Side-chain substitutions in a minibinder against an acyl-CoA thioesterase

The site on this acyl-CoA thioesterase from Betaproteobacteria posed a mixed chemical problem. It combined a strand whose backbone offered hydrogen bonds with a neighboring helical surface bearing both aromatic and charged side chains, and a 66-residue minibinder had to complement the two at once. All structures and outcomes described here were computed, and none was tested experimentally.

Target sequence: MTDAQTGFESISGRHACEVQWGDCDPAGIIFYPTYFRWFDAATWAFFAAVGYGARRMRAEGLAMPLVSANCEFQRPAEQGDRCEVRSRIVRFGGKSFVVEHEVVREDGVVLARGSETRVWGKHIAGPGSPMKGQVIGEELKMLFQRRSG

Starting binder sequence: SDDFKNAKLSLSMRFPYRNKHGKLLILDVAAEVPAPNYTSREFEEVLELFNRRTREAQRKADKVPN

Predicted structure:
């Protein structure tokens, strides 16, 4: 949560996507589950932008597994549409967080909205080992905020 | 450490679908799989199940007359 009276506000992630031929049904309309792949990629891009890219995550044994995702369509998308997934973390729990996404076409039209709930996780032992949720500290939360002004 | 042994991964989506009779319907599709390890394979599994249920929902919608 951002508190404007403390001089901090949340930041947004932006991740460019284009509807590919392989993302479409035979009528040339985006196959709807494609948005779940776009949301996942957008969340990873957002974390990379604040310093938690895939290389760092792997080196530190960190993970952010998906627990649930939802999506609601506003308008259809077609092959060749250039879009941007705009992301914001809207809640931090103790060991989990929620990212909201908007898919916006280059002309400004919102095509879809959705959210992801994820756990802030750590592998107990190297890659492939079980994961455990870990407490989200203030240092991580601050990476998704910036001073207003 | 075993909060994830019974973990599940769920997807849901609400979308418009115009069926073969021209009727506009709102479809609501969901899928869920066990995901104790939160792997990319488990993500692909839930997405595959979601895709299958989407096609099933569309087929059912195609039976609704205008």
């Amino acid at each position: 949560m951002t508190d404007a009276q403390t001089g901090f506000e949340s930041i947004s992630g932006r991740h460019a996507c284009e509807v590919q031929w392989g993302d479409c049904d035979p009528a040339g309309i985006i196959f709807y589950p494609t948005y779940f792949r776009w949301f996942d990629a957008a969340t990873w891009a957002f974390f990379a932008a604040v310093g938690y890219g895939a290389r760092r995550m792997r080196a530190e044994g960190l993970a952010m597994p998906l627990v649930s995702a939802n999506c609601e369509f506003q308008r259809p998308a077609e092959q060749g549409d250039r879009c941007e997934v705009r992301s914001r973390i809207v809640r931090f729990g103790g060991k989990s967080f929620v990212v909201e996404h908007e898919v916006v076409r280059e002309d400004g039209v919102v095509l879809a909205r959705g959210s992801e709930t994820r756990v802030w996780g750590k592998h107990i032992a190297g890659p492939g080992s079980p994961m455990k949720g870990q407490v989200i500290g203030e240092e991580l939360k601050m990476l998704f905020q910036r001073r207003s002004g | 450490s075993d909060d994830f042994k019974n973990a599940k991964l769920s997807l849901s989506m609400r979308f418009p679908y115009r069926n073969k009779h021209g009727k506009l319907l709102i479809l609501d599709v969901a899928a869920e799989v066990p995901a104790p390890n939160y792997t990319s394979r488990e993500f692909e599994e839930v997405l595959e199940l979601f895709n299958r249920r989407t096609r099933e929902a569309q087929r059912k919608a195609d039976k609704v007359p205008n």

Each variant was made from the best design so far, called the baseline, and compared with it. All substitutions were in the binder.

(1) Relative to the starting baseline, Y38→F seemed to leave predicted complex formation unaffected. In this binder loop, tyrosine lay against target P65, L66, V67 and M131, whereas phenylalanine kept only P65 and M131. The hydroxyl group therefore appeared dispensable, but removing it brought no advantage, and tyrosine stayed.

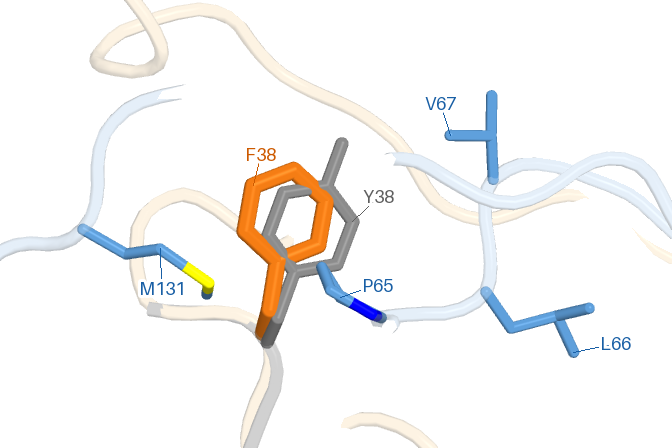
Y38→F beside target P65, L66, V67 and M131, with the old side chain gray, the new one orange and target residues blue. Here and below, any dashes link polar atoms that lie close in one sampled model; only those that persist from model to model count as bonds in the text.

(2) Under L11→F, predicted affinity held steady. Leucine, on the binder strand that paired with the target's strand, contacted target F36 and A69. Phenylalanine kept both and also reached target L66, suggesting room for a larger hydrophobic group but little reward for it. Leucine was retained.

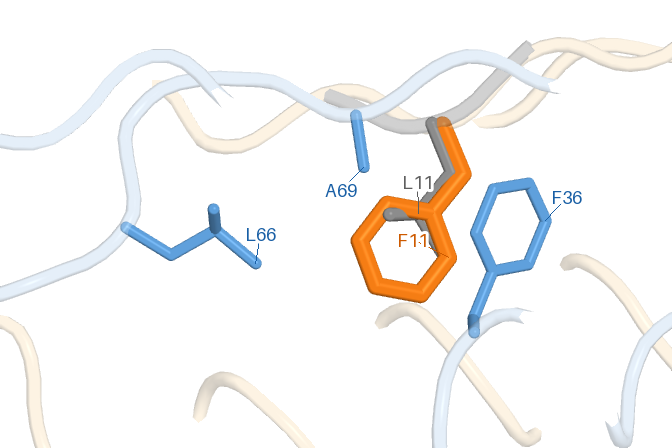
L11→F with target F36, L66 and A69.

(3) Applied together to the baseline, M13→F and E44→Q were predicted to disfavor binding. On the strand, methionine sat among target Y32, F36, C71 and F73, and phenylalanine added Y35. On the binder helix, glutamine gave up the salt bridge that glutamate had made with target R37, while binder L47 lost target F36. Either the rigid ring or the missing charge could have been responsible, and neither substitution was kept.

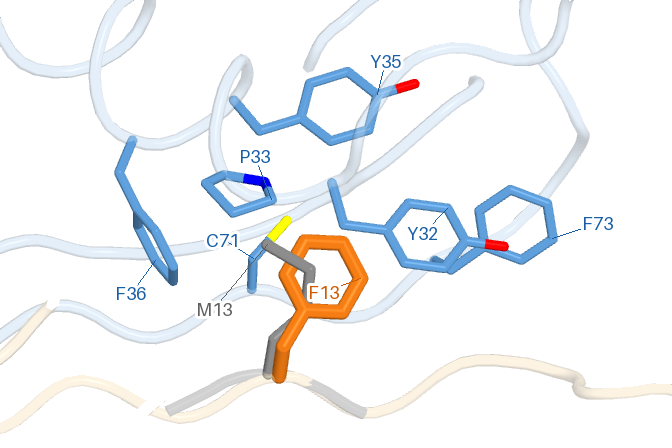
M13→F among target Y32, P33, Y35, F36, C71 and F73.

(4) In the presence of L9→I, modelled binding appeared enhanced. Leucine at this strand position touched target L66 and V67, while isoleucine touched only L66, and binder L47 lost its contact with target P33. These losses did not explain the gain. The variant became the baseline.

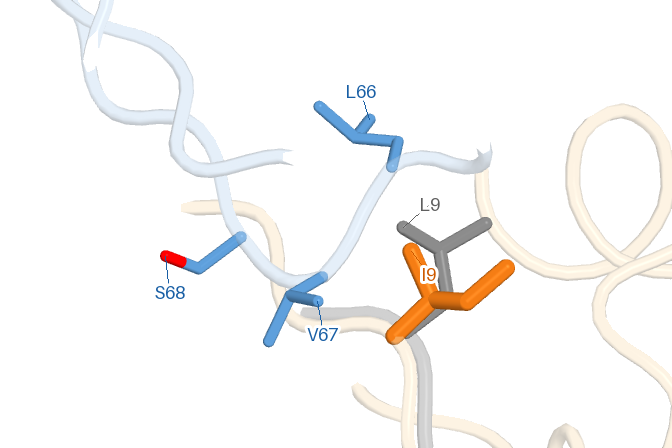
L9→I alongside target L66, V67 and S68.

(5) Relative to the new baseline, F4→A left predicted complex formation about the same. The phenylalanine ring extended from a binder loop onto target V119, M131, K132 and G133, and alanine made no lasting contact. This packing apparently contributed less than its extent suggested. The baseline kept F4.

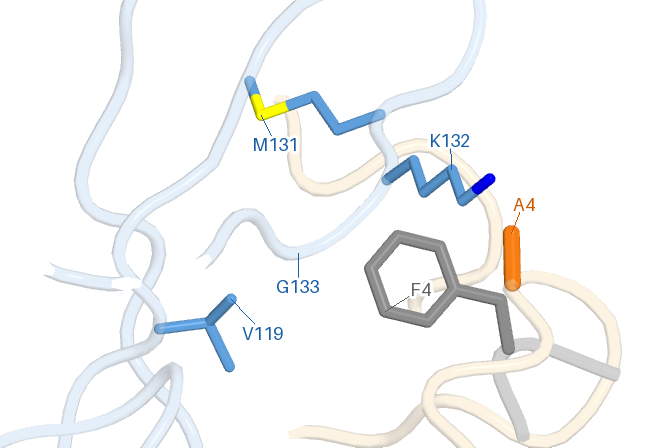
F4→A near target V119, M131, K132 and G133.

(6) Under F15→L, computed affinity was essentially unchanged. Both side chains reached from the strand to target Y32 and F73, so an aliphatic group seemed able to stand in for the ring against these aromatics. The substitution was not carried forward.

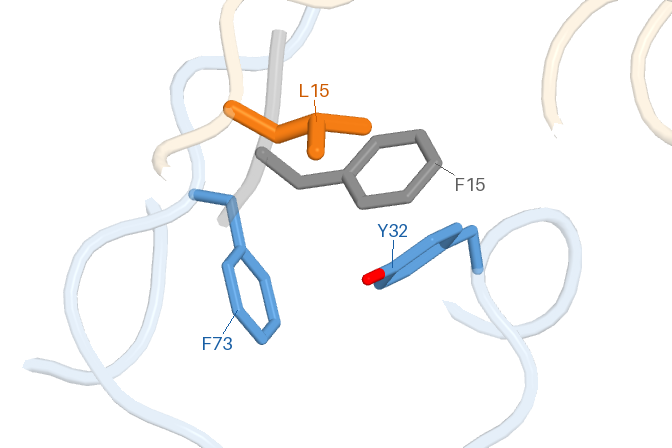
F15→L with target Y32 and F73.

(7) Applied to the baseline, M13→I disfavored binding in the model. Both residues contacted target Y32, F36 and C71, so no lost partner accounted for the decline. The flexible, unbranched methionine may have fitted between the target's rings better than a side chain branched close to the backbone. Methionine stayed.

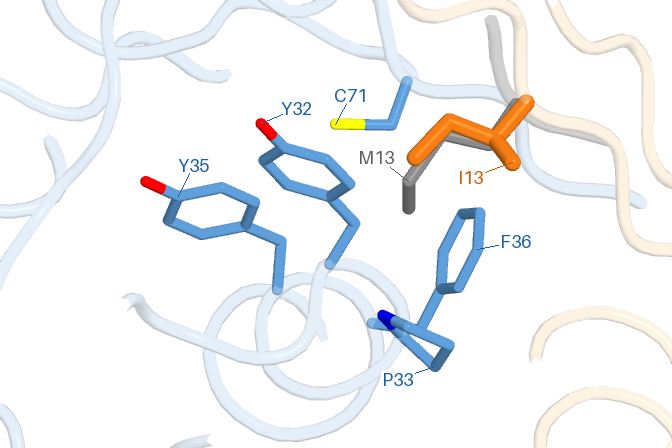
M13→I among target Y32, P33, Y35, F36 and C71.

(8) In the presence of R14→K, predicted binding appeared unaffected. Either residue paired its backbone with those of target C71 and F73. Such hydrogen bonds between strands do not involve the side chain, and the positive charge was conserved, which probably explained the tolerance. Arginine was retained.

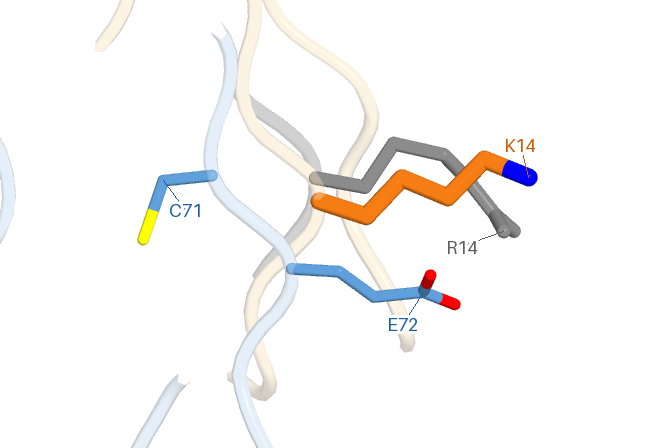
R14→K next to target C71 and E72.

(9) Relative to the baseline, I9→R was predicted to favor complex formation. Isoleucine had rested against target L66, whereas arginine formed a hydrogen bond to that residue's backbone. Binder N37, in a loop, also gained contact with target P130. A long hydrogen-bond donor may have suited this end of the strand better than nonpolar packing alone, and R9 entered the baseline.

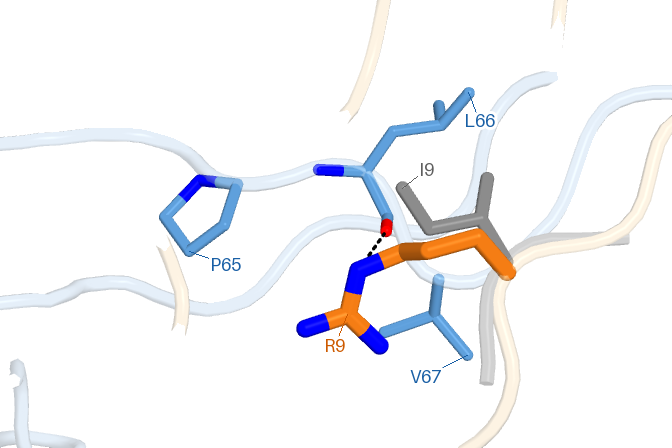
I9→R beside target P65, L66 and V67.

(10) Under R9→K, predicted affinity went down. Lysine still bonded to the backbone of target L66, but binder N37 and T54 lost target P130 and P33, respectively, while binder F15 gained target F73. A positive charge and that bond were apparently not enough, and the reach or flat shape of arginine's guanidinium group may have mattered. R9 remained.

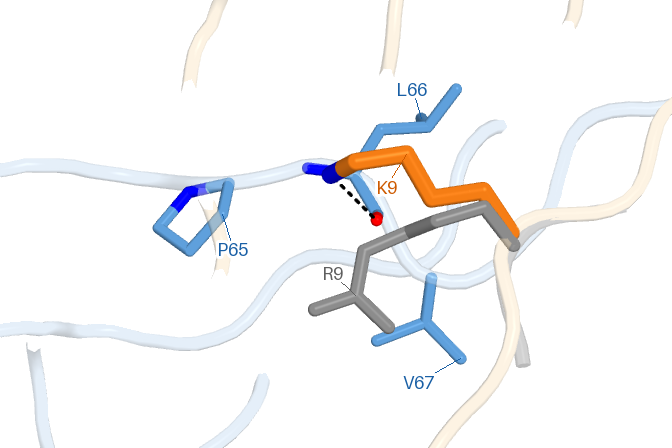
R9→K beside target P65, L66 and V67.

(11) Applied to the baseline, N51→H was expected to disfavor binding. Asparagine on the binder helix touched target F31, and histidine touched both F31 and P33. The wider contact offered no explanation for the poorer result, and histidine was not adopted.

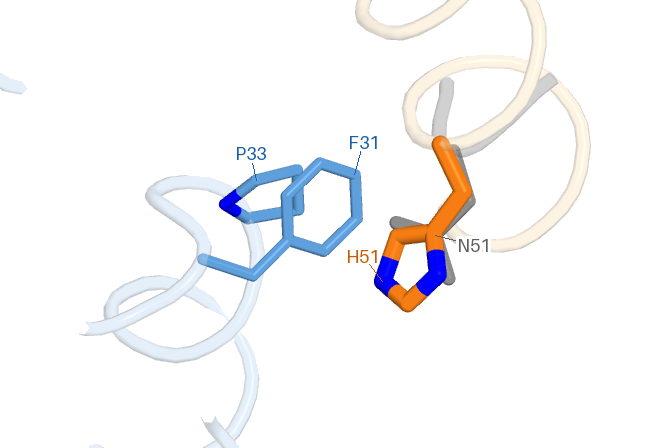
N51→H with target F31 and P33.

(12) In the presence of P16→Y, modelled binding appeared diminished. Proline, late in the binder strand, had nestled against target Y32 and F73. Tyrosine lost that packing, although its backbone formed a hydrogen bond to Y32 and binder R14 gained a salt bridge with target E72. Proline's compact ring or its constraint on the backbone was possibly worth more than these additions, and it was retained.

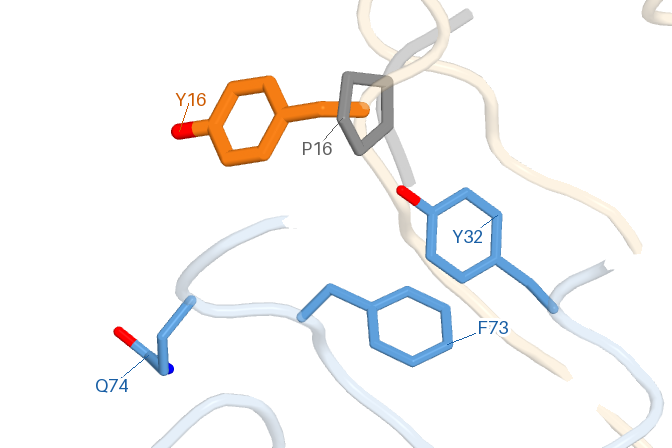
P16→Y near target Y32, F73 and Q74.

(13) Relative to the baseline, R9→W combined with L11→T strongly disfavored predicted complex formation. Arginine had bonded to the backbone of target L66, and leucine had contacted target F36 and A69. The variant could not be placed reliably on the target, so no new contacts could be assigned. Replacing arginine with a bulky ring, making position 11 smaller and more polar, or both may have unsettled the strand pairing. Both substitutions were dropped.

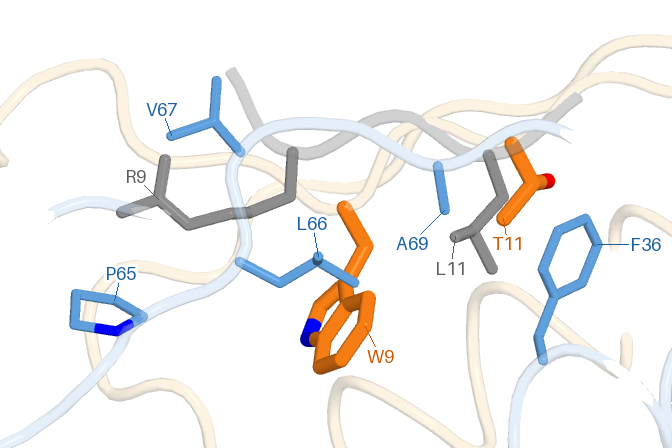
R9→W and L11→T with target F36, P65, L66, V67 and A69.

(14) Under D2→F and N51→E together, predicted affinity went up. Aspartate in the binder's N-terminal loop had no persistent partner, whereas phenylalanine covered the nonpolar target residues V67 and V119. On the helix, glutamate kept asparagine's contact with target F31, added P33 and formed a salt bridge with R37. Histidine had also reached P33 and fared worse, so any benefit at position 51 more likely came from charge. Neither substitution was examined alone, and both entered the baseline.

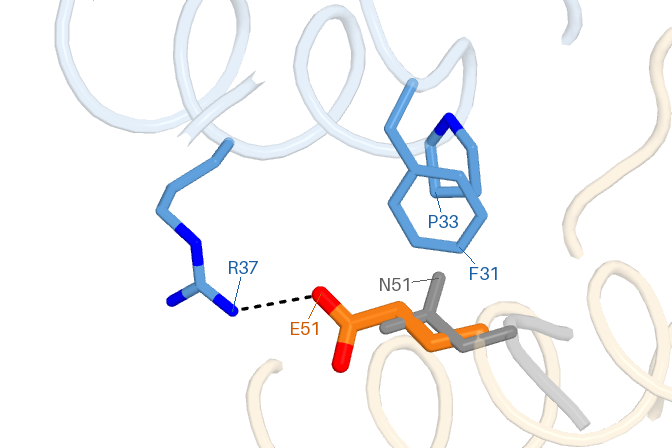
N51→E with target F31, P33 and R37.

(15) Applied to this baseline, V46→E was predicted to disfavor binding strongly. Valine on the helix only grazed target L66, and glutamate had no consistent target contact. Binder M13 also lost target Y35 and F73. So slight a direct contact hardly explained the penalty, and the new charge may instead have disturbed the binder's own hydrophobic packing. Valine stayed.

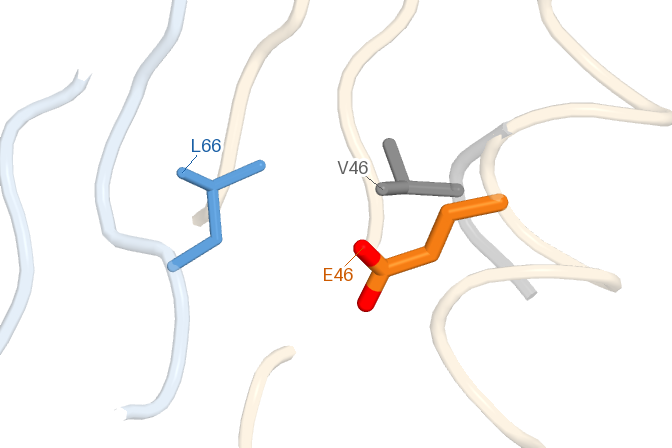
V46→E near target L66.

(16) In the presence of T54→L, computed binding appeared greatly diminished. Threonine on the helix lay against target F31 and P33, and leucine reached Y32 as well. Binder R14 and F15 gained contacts along the target strand, but binder M13 lost target Y35 and F73, and binder N37 lost target P130. The larger side chain may have crowded the aromatic patch and shifted the interface. Threonine was retained.

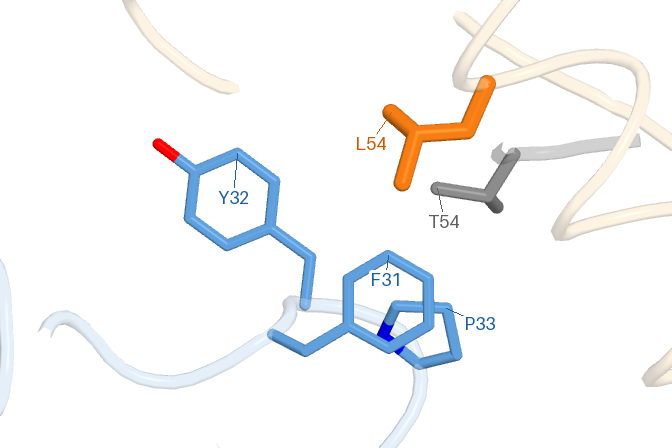
T54→L with target F31, Y32 and P33.

The best design overall was variant 14, which carried D2→F, L9→R and N51→E relative to the start. It was predicted to bind far better than the starting design, and its interface was modelled with confidence.

Final binder sequence: SFDFKNAKRSLSMRFPYRNKHGKLLILDVAAEVPAPNYTSREFEEVLELFERRTREAQRKADKVPN

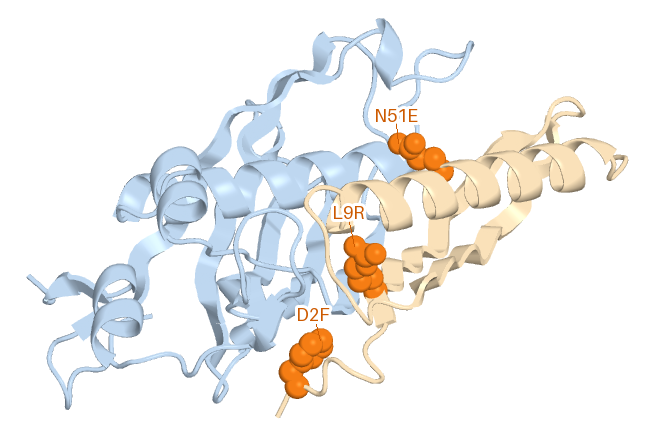
The whole final complex, with the target pale blue, the binder pale orange and side chains that differ from the start as orange spheres.

For this target, the predictions favored a binder strand paired through the backbones of S10 and S12 with target V67, A69 and C71. Along that strand, they favored leucine or phenylalanine at position 11 against target F36, a flexible methionine at 13 among the target's aromatics, and proline at 16 against target F73. Arginine was the best residue examined at position 9, although its hydrogen bond to target L66 was not among the final model's contacts. Binder positions 4, 14, 15 and 38 tolerated the substitutions tried.

On the binder helix, the favored design set the hydrophobic F43, L47 and F50 against the target surface around P33 and F36, with glutamates at 44 and 51 paired to target R37 and a small threonine at 54. Phenylalanine at binder position 2, over target V67 and V119, was favored jointly with E51. The predictions argued most strongly against glutamate at 46, leucine at 54 and the combination of tryptophan at 9 with threonine at 11. They also disfavored lysine in place of R9, isoleucine at 13, tyrosine at 16, histidine at 51 and the pairing of phenylalanine at 13 with glutamine at 44. Suitable shape and charge appeared to matter more than touching additional target residues.